# Side-chain replacements in an antibody Fv modelled against HPr

The target is HPr, the phosphocarrier protein of the phosphotransferase system, from Eubacteriales.

Target sequence (residues cited without a prefix): MERKVTIVNASGLHARPAGMFVKKASEFKSSVEIEFNGKKINAKSIMGVMSLGLAKGNEIKIIANGEDAQSALDALVALVESGFGE

Starting Fv (heavy chain H: and light chain L:, each numbered sequentially): VH: QVQLVESGPGRVKPSQTLSLTCTVSGDSDSKSVYQDNWIRQPAGKELEWIGRILNSGSTTYNPSLKSRVTISVDRSKNEFSLTLNSVTAADTAVYFCGRYEAGNLREYWGQGTLVTVSS VL: AIQMTQSPSTLSASVGDRVTITCRASQDILLALAWYQQKPGKAPKLLIYDEDKLQSGVPTRFSGSGSGTEFTLTISSLQPDDFASYYCQQFGNSLTFGRGTKVEIK

Predicted complex (target, then binder):
Amino acid sequence: MERKVTIVNASGLHARPAGMFVKKASEFKSSVEIEFNGKKINAKSIMGVMSLGLAKGNEIKIIANGEDAQSALDALVALVESGFGE
Amino acid sequence: QVQLVESGPGRVKPSQTLSLTCTVSGDSDSKSVYQDNWIRQPAGKELEWIGRILNSGSTTYNPSLKSRVTISVDRSKNEFSLTLNSVTAADTAVYFCGRYEAGNLREYWGQGTLVTVSS
Amino acid sequence: AIQMTQSPSTLSASVGDRVTITCRASQDILLALAWYQQKPGKAPKLLIYDEDKLQSGVPTRFSGSGSGTEFTLTISSLQPDDFASYYCQQFGNSLTFGRGTKVEIK
């Protein structure tokens, strides 16, 4: 399963937003990846997520596979669209 | 396997600019997601992070050095570089370059190069 | 800037001992904590990333734990190869190292 979403917060997926994203993704049993510019990374690793360098305005694909994949995508898209409380 | 080698002058005069280059060999970059870092260690002292550059070109610097430091890449030569302006004796240290490849969870470091700041 | 307070600065231990090293961050860094080992004259070696994930090729006697602002590296049974200096590093915004812990032979 996959969903596209655009980063809307000023700091992007760096620092605290990256940590919030990774913690949320880690609540689910499904595998979760982020794809950006043809590159995939494990969304459950903060070192990995921060290596993507995601900024405001970047469109990403969130890919989830597993029993709770729909719930994972719904939660992560909602988190990204909320702007991580920024 | 990926190998990193630091190169540059071993001595720099006070007030001048320190320039180092890290050459990366054995790397297949087409699908890599990685971070490139510079760190340093004065003799007998703790590690100090200098800065990081990502594939995207995004840089992050140690706030205590930010006004003097630049990290850049030359993708055609598979190199990334450190420039530190207005050096003093406090900048004397062993400098290491490093790469973390997030896709394969591998970390690589150069062997380090001593830079001495003296007249 | 985020400050990292690492303790102890020096620790004497014998082979087989359980060793615990602690870092405290001045603010919540979530999962953005790594542990490094460094031997004299060598580059640091990553042991633990993302607070508690073991780097490939690192022995399972190394483990990380913690939450938010308090973090621990544990060596469950110290081996001769483990006498070295250890550094925590936050990588949430400014990639700050702790001051290090030297683990010495008792």

All structures and binding outcomes described here are computed, and none is measured.

## H:D36Y + H:G103T

The model suggests that H:D36Y + H:G103T leaves affinity for the target higher than that of the starting design. In CDR-H3, H:G103 has no stable contact with HPr, whereas threonine just reaches the strand residues K40 and I41. Position H:36, in CDR-H1, has no persistent target contact as either aspartate or tyrosine. So light a new contact hardly explains the gain, and neither replacement can be credited alone. Both are carried forward.

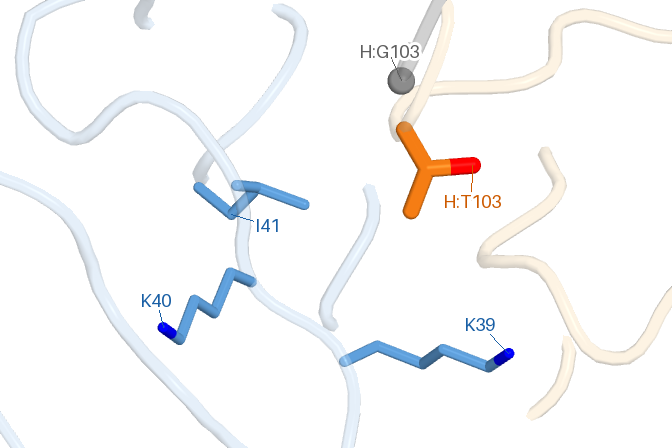
H:G103T near K39, K40 and I41, with the old side chain in gray, the new one in orange and target residues in blue. These views use one predicted model apiece and draw its polar contacts as dashes; the description keeps to bonds found in a majority of the models.

## H:S32H + L:F91Y

Modelled in complex with the target, the H:S32H + L:F91Y variant seems no different as a binder from the best design so far. Serine and histidine at H:32 both merely graze K39. In CDR-L3, tyrosine preserves the contacts of L:F91 with the helical residues I46 and M47 but loses that with M50. The shared aromatic ring probably supplies what this nonpolar patch needs. Neither replacement is kept.

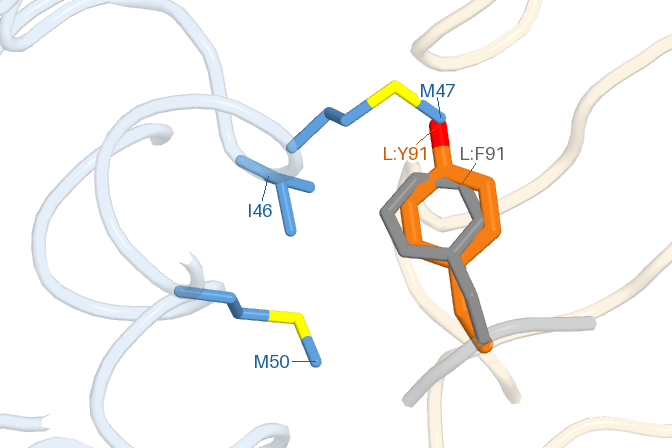
L:F91Y with target residues I46, M47 and M50.

## H:Y100K

H:Y100K gives a worse predicted binder than the best design so far. Lysine lies against M47, as the CDR-H3 tyrosine does, and H:L105 also comes to rest on that methionine. Contact therefore survives, but a flexible, charged chain is presumably a poorer partner for the nonpolar thioether than a broad ring. Tyrosine stays.

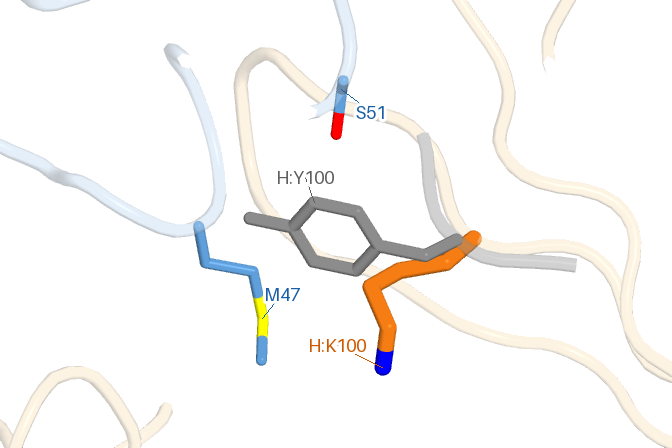
H:Y100K with target residues M47 and S51.

## L:D50Q

Set against the best design so far, the L:D50Q variant is indistinguishable in computed binding. L:D50, in CDR-L2, sits against S45 and I46 and hydrogen-bonds to S45 and the backbone of I46 and M47. A target helix begins here, and the exposed amides of a first helical turn generally welcome oxygen acceptors.

Glutamine bonds instead to the backbone of K44 and I46 and still lies against I46. Elsewhere, H:S30 gains a backbone hydrogen bond to K39, L:L30 meets M20, and L:Y49 leaves M47. One polar arrangement apparently substitutes for another without needing a negative charge. Aspartate is retained.

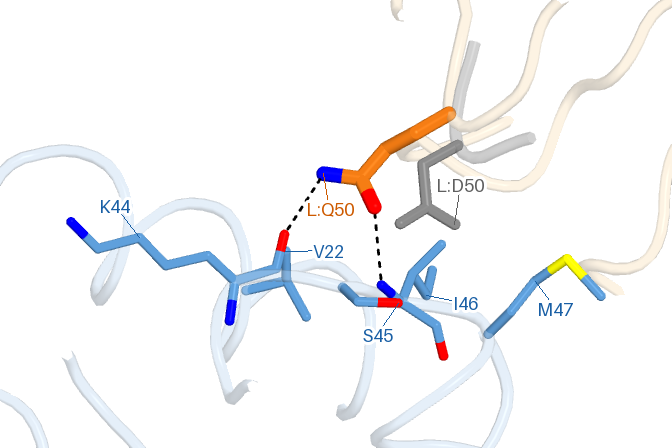
L:D50Q with target residues K44, S45, I46 and M47.

## L:L30S + L:G92F

For L:L30S + L:G92F, the prediction is better binding than the best design so far. In CDR-L1, L:L30 rests on R16, G19 and K23, while the smaller serine only skims G19, K23 and I46. In CDR-L3, a glycine that faintly contacts A15 and M50 becomes a phenylalanine seated against A15 and R16. A ring covering the alanine methyl and the arginine side chain may outweigh the lost leucine contacts, although the replacements are not tested separately. Both are carried forward.

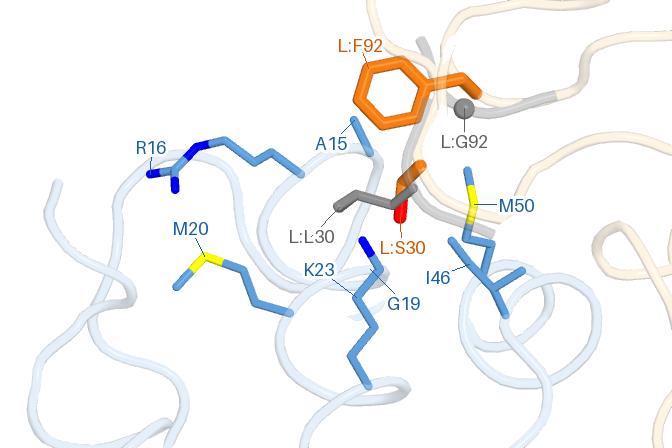
L:L30S + L:G92F with target residues A15, R16, G19, K23, I46 and M50.

## H:Y100I

With H:Y100I in place, the target is predicted to be engaged about as well as by the best design so far. Isoleucine maintains the contact with M47 and H:L105 joins it, while H:V33 draws away from I41 and S51. Compared with the lysine result, this suggests that hydrophobic bulk matters more at H:100 than aromaticity. The replacement is not adopted.

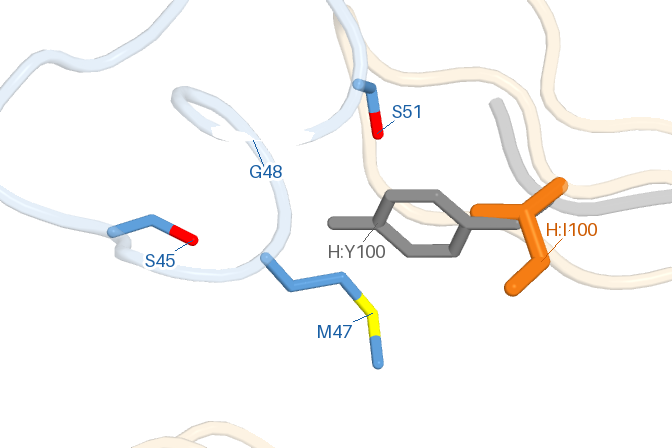
H:Y100I with target residues S45, M47, G48 and S51.

## H:K31R + L:S30V

The model suggests that H:K31R + L:S30V leaves affinity about where it is in the best design so far. Arginine at H:31, like lysine, only brushes K39. Valine at L:30 fits more closely against G19 and K23 than serine does, and L:L31 gains contact with I46. This added nonpolar contact brings no evident benefit, and neither replacement is kept.

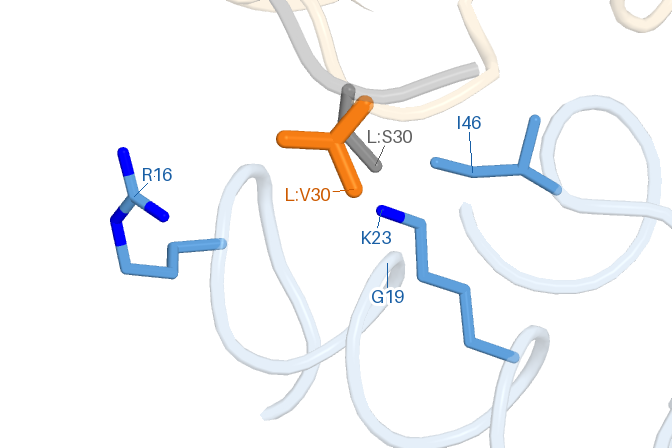
L:S30V with target residues R16, G19, K23 and I46.

## L:L31I + L:D50S

L:L31I + L:D50S gives a far worse predicted binder than the best design so far. The side chain at L:31 shifts its contact from K23 to I46. Serine at L:50 loses the hydrogen bonds to S45 and the backbone of I46 and M47, retaining only a glancing contact with I46. It is plausibly too short to reach the start of the helix, though L:L31I may share responsibility. Both replacements are discarded.

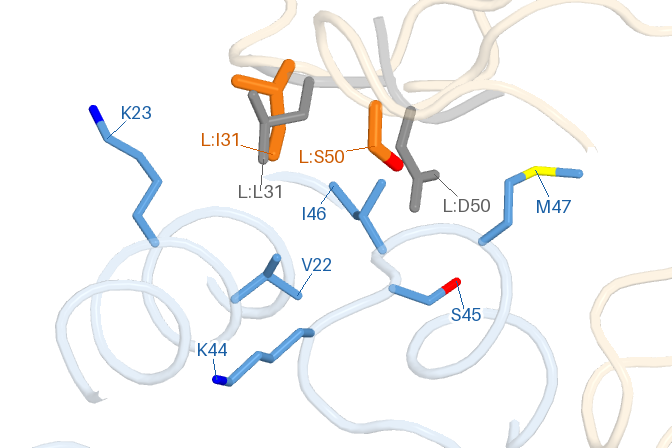
L:L31I + L:D50S with target residues K23, S45, I46 and M47.

## H:V33Y + H:A102Q

Modelled with the target, the H:V33Y + H:A102Q variant appears a much weaker binder than the best design so far. H:V33, in CDR-H1, nestles among K39, I41, S51 and L52, where a strand meets a helix. Tyrosine adds a hydrogen bond to the F36 backbone but gives up S51. Glutamine at H:102 presses against G48 and S51, which alanine scarcely reaches. Meanwhile, H:Q35 loses its hydrogen bond to S51 and L:L31 parts from K23. The larger side chains may crowd a close-fitting surface, but this design alone cannot apportion the loss. Neither is kept.

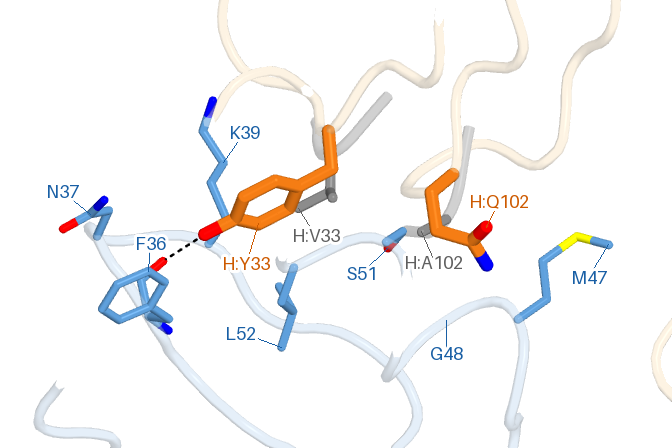
H:V33Y + H:A102Q with target residues F36, K39, G48, S51 and L52.

## L:D50L

For L:D50L, the prediction is far worse binding than the best design so far. The variant cannot be placed reliably on the target, so its contacts are unknown. Leucine is branched like aspartate, but its side chain cannot hydrogen-bond to S45 or the adjoining backbone. Together with the glutamine and serine variants, this points to a need for a polar group with sufficient reach. Aspartate stays.

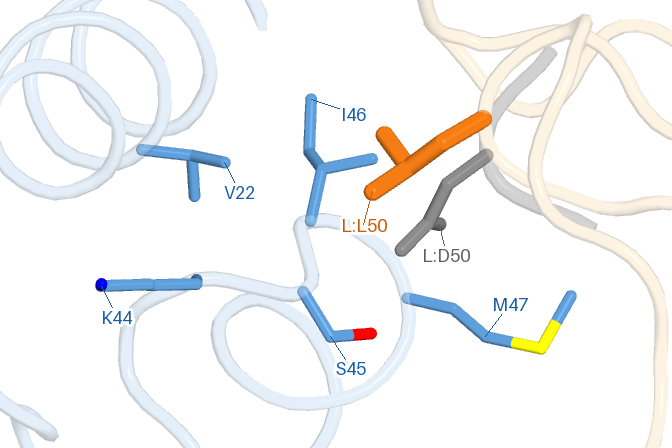
L:D50L, laid onto the earlier design's pose, with target residues S45, I46 and M47.

## H:A102Q

With H:A102Q alone in place, the modelled target is engaged about as well as by the best design so far. Alanine lightly contacts I41, G48 and S51, whereas glutamine lies against M47, G48 and S51. H:Q35 again loses its hydrogen bond to S51, perhaps offsetting the closer fit. The large loss with H:V33Y + H:A102Q thus probably arises from the tyrosine, by itself or in combination with glutamine. Alanine is retained.

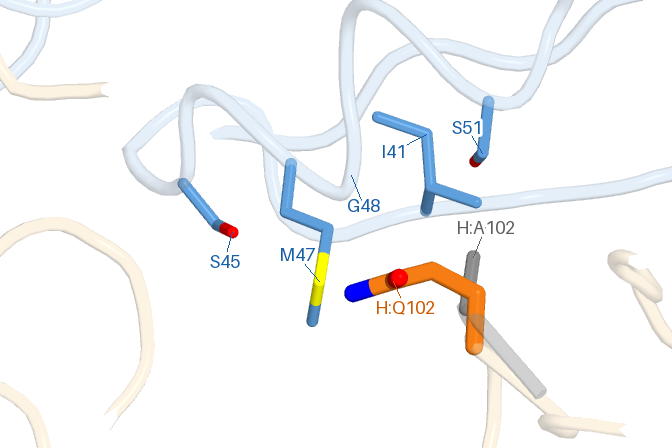
H:A102Q with target residues I41, M47, G48 and S51.

## H:L105E

The model suggests that H:L105E raises affinity above that of the best design so far. Leucine at this CDR-H3 position has no lasting target contact in that design, while glutamate forms a hydrogen bond to the strand residue N42. A carboxylate is a good acceptor for an asparagine amide, and the new bond, gained without evident loss elsewhere, is the likely source of the improvement. H:L105E is carried forward.

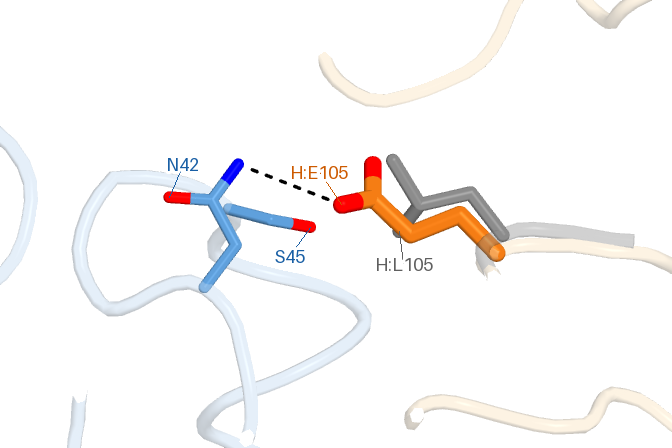
H:L105E with target residues N42 and S45.

## H:A102V + L:F91W

H:A102V + L:F91W gives a far worse computed binder than the best design so far. Valine settles against I41 and G48, while tryptophan keeps M47 but loses I46. New contacts form between L:A32 and I46 and between L:D50 and M47. However, H:V33 separates from I41, and H:Q35 loses both its hydrogen bond to the M47 backbone and its close fit against S51. Added bulk around this helix may displace CDR-H1, with either replacement or both responsible. The pair is discarded.

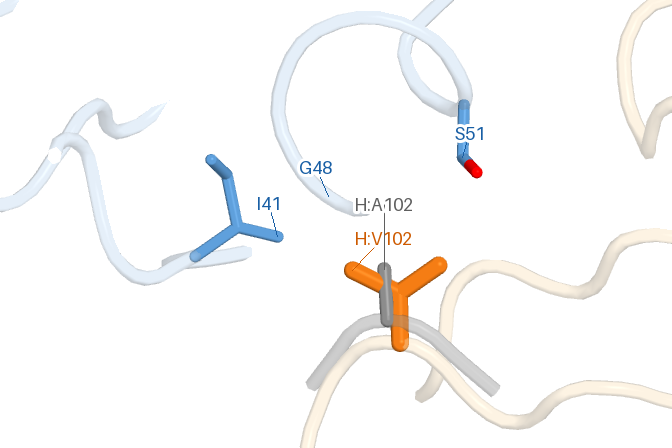
H:A102V with target residues I41, G48 and S51.

## H:D29H

Compared with the best design so far, the H:D29H variant shows essentially the same predicted binding. H:D29, in CDR-H1, forms a salt bridge with K39, whereas histidine makes no consistent target contact. The contacts do not explain why this costs so little, although ion pairs exposed to water often contribute weakly. Aspartate stays.

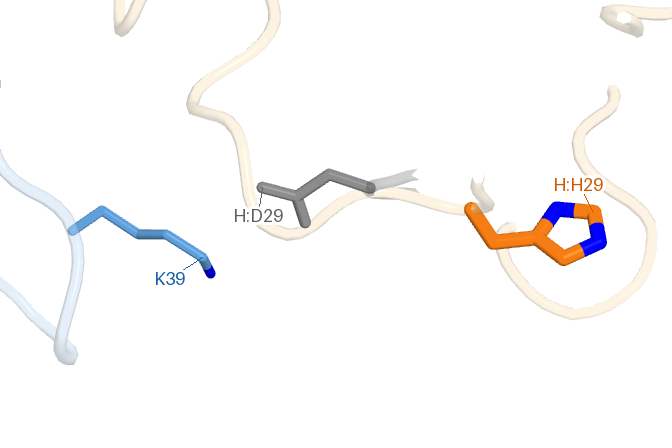
H:D29H with target residue K39.

## H:Y100S

For H:Y100S, binding is expected to be worse than in the best design so far. Serine loses the tyrosine's contact with M47, and H:Q35 no longer bonds to the M47 backbone. H:S32 gains a backbone hydrogen bond to K39, but H:R75 brings a like charge close to that lysine. The result fits the inference that M47 favors a large, uncharged neighbour at H:100. Tyrosine is retained.

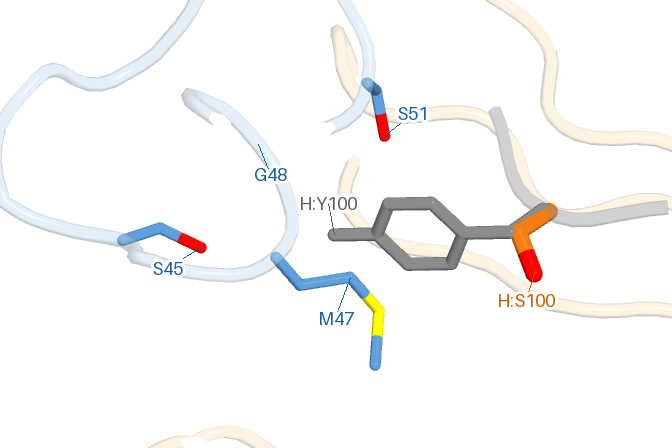
H:Y100S with target residues S45, M47, G48 and S51.

## H:K31S

With H:K31S in place, predicted engagement of the target roughly matches that of the best design so far. Lysine and serine both make only marginal contact with K39. As arginine is also tolerated in an earlier pair, neither length nor positive charge seems important here. The replacement is not kept.

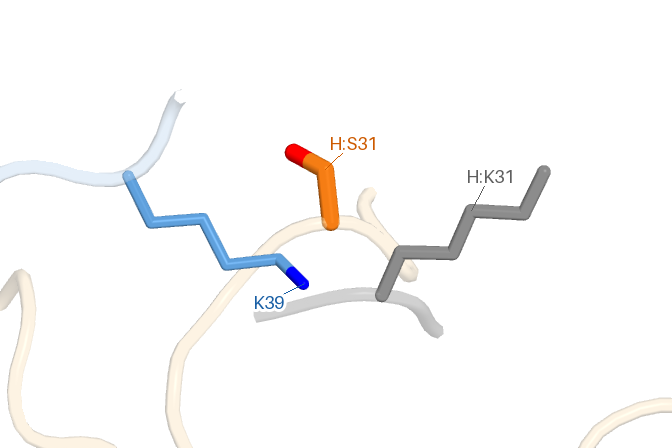
H:K31S with target residue K39.

## H:S56P + L:Y49R

The model suggests that H:S56P + L:Y49R leaves affinity close to that of the best design so far. Neither residue at H:56, in CDR-H2, holds a target contact. At framework position L:49, arginine lies against M47 as tyrosine does, possibly through its aliphatic stem. L:F91 gains contact with M50, while H:L54 leaves S51, and the bonds from L:D50 to the I46 backbone and L:K53 to the K44 backbone disappear. These shifts do not readily explain the unchanged outcome. Neither replacement is adopted.

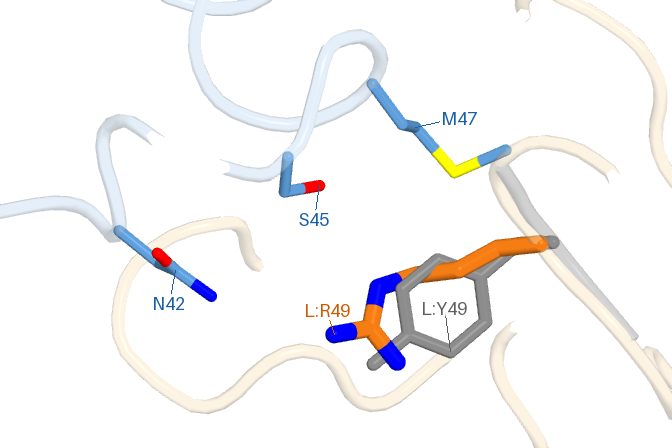
L:Y49R with target residues N42, S45 and M47.

## H:D36Y + H:G103T + H:L105E + L:L30S + L:G92F

The best design overall combines these replacements. It is predicted to bind far better than the starting Fv, and its interface is modelled with confidence.

Final Fv: VH: QVQLVESGPGRVKPSQTLSLTCTVSGDSDSKSVYQYNWIRQPAGKELEWIGRILNSGSTTYNPSLKSRVTISVDRSKNEFSLTLNSVTAADTAVYFCGRYEATNEREYWGQGTLVTVSS VL: AIQMTQSPSTLSASVGDRVTITCRASQDISLALAWYQQKPGKAPKLLIYDEDKLQSGVPTRFSGSGSGTEFTLTISSLQPDDFASYYCQQFFNSLTFGRGTKVEIK

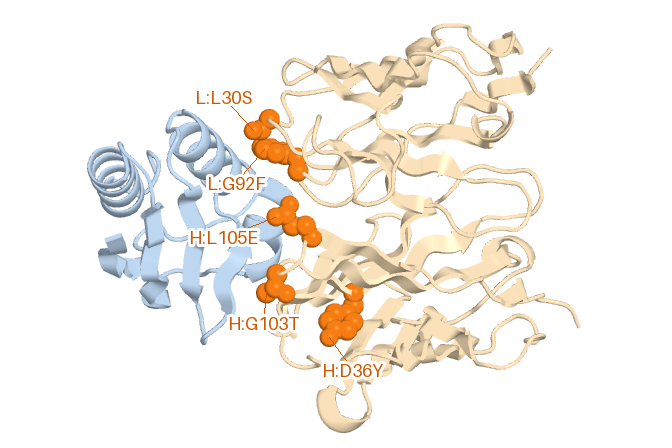
The final complex, with the target in pale blue, the binder in pale orange and side chains that differ from the start as orange spheres.

The predictions favor a binder that surrounds the helix from I46 to L52 with nonpolar side chains while hydrogen-bonding to its exposed polar groups. L:50 calls for an acceptor that reaches the helix start, either aspartate or glutamine. H:100 calls for hydrophobic bulk against M47, either tyrosine or isoleucine, and L:91 accommodates phenylalanine or tyrosine against I46 and M47. A compact H:V33 fits between strand and helix, while H:Q35 bonds to S51 and the M47 backbone.

Around this core, the predictions favor glutamate at H:105 facing N42. They also favor phenylalanine at L:92 over A15 and R16 together with L:S30, and H:T103 together with H:Y36, although these gains are established only as pairs. H:29, H:31 and H:32, near K39, appear permissive.

The replacements to avoid are leucine at L:50 and lysine or serine at H:100. Paired designs also argue for caution with serine at L:50, tyrosine at H:33, and simultaneous enlargement of H:102 and L:91, each of which accompanies lost hydrogen bonds to the central helix and a large fall in predicted binding.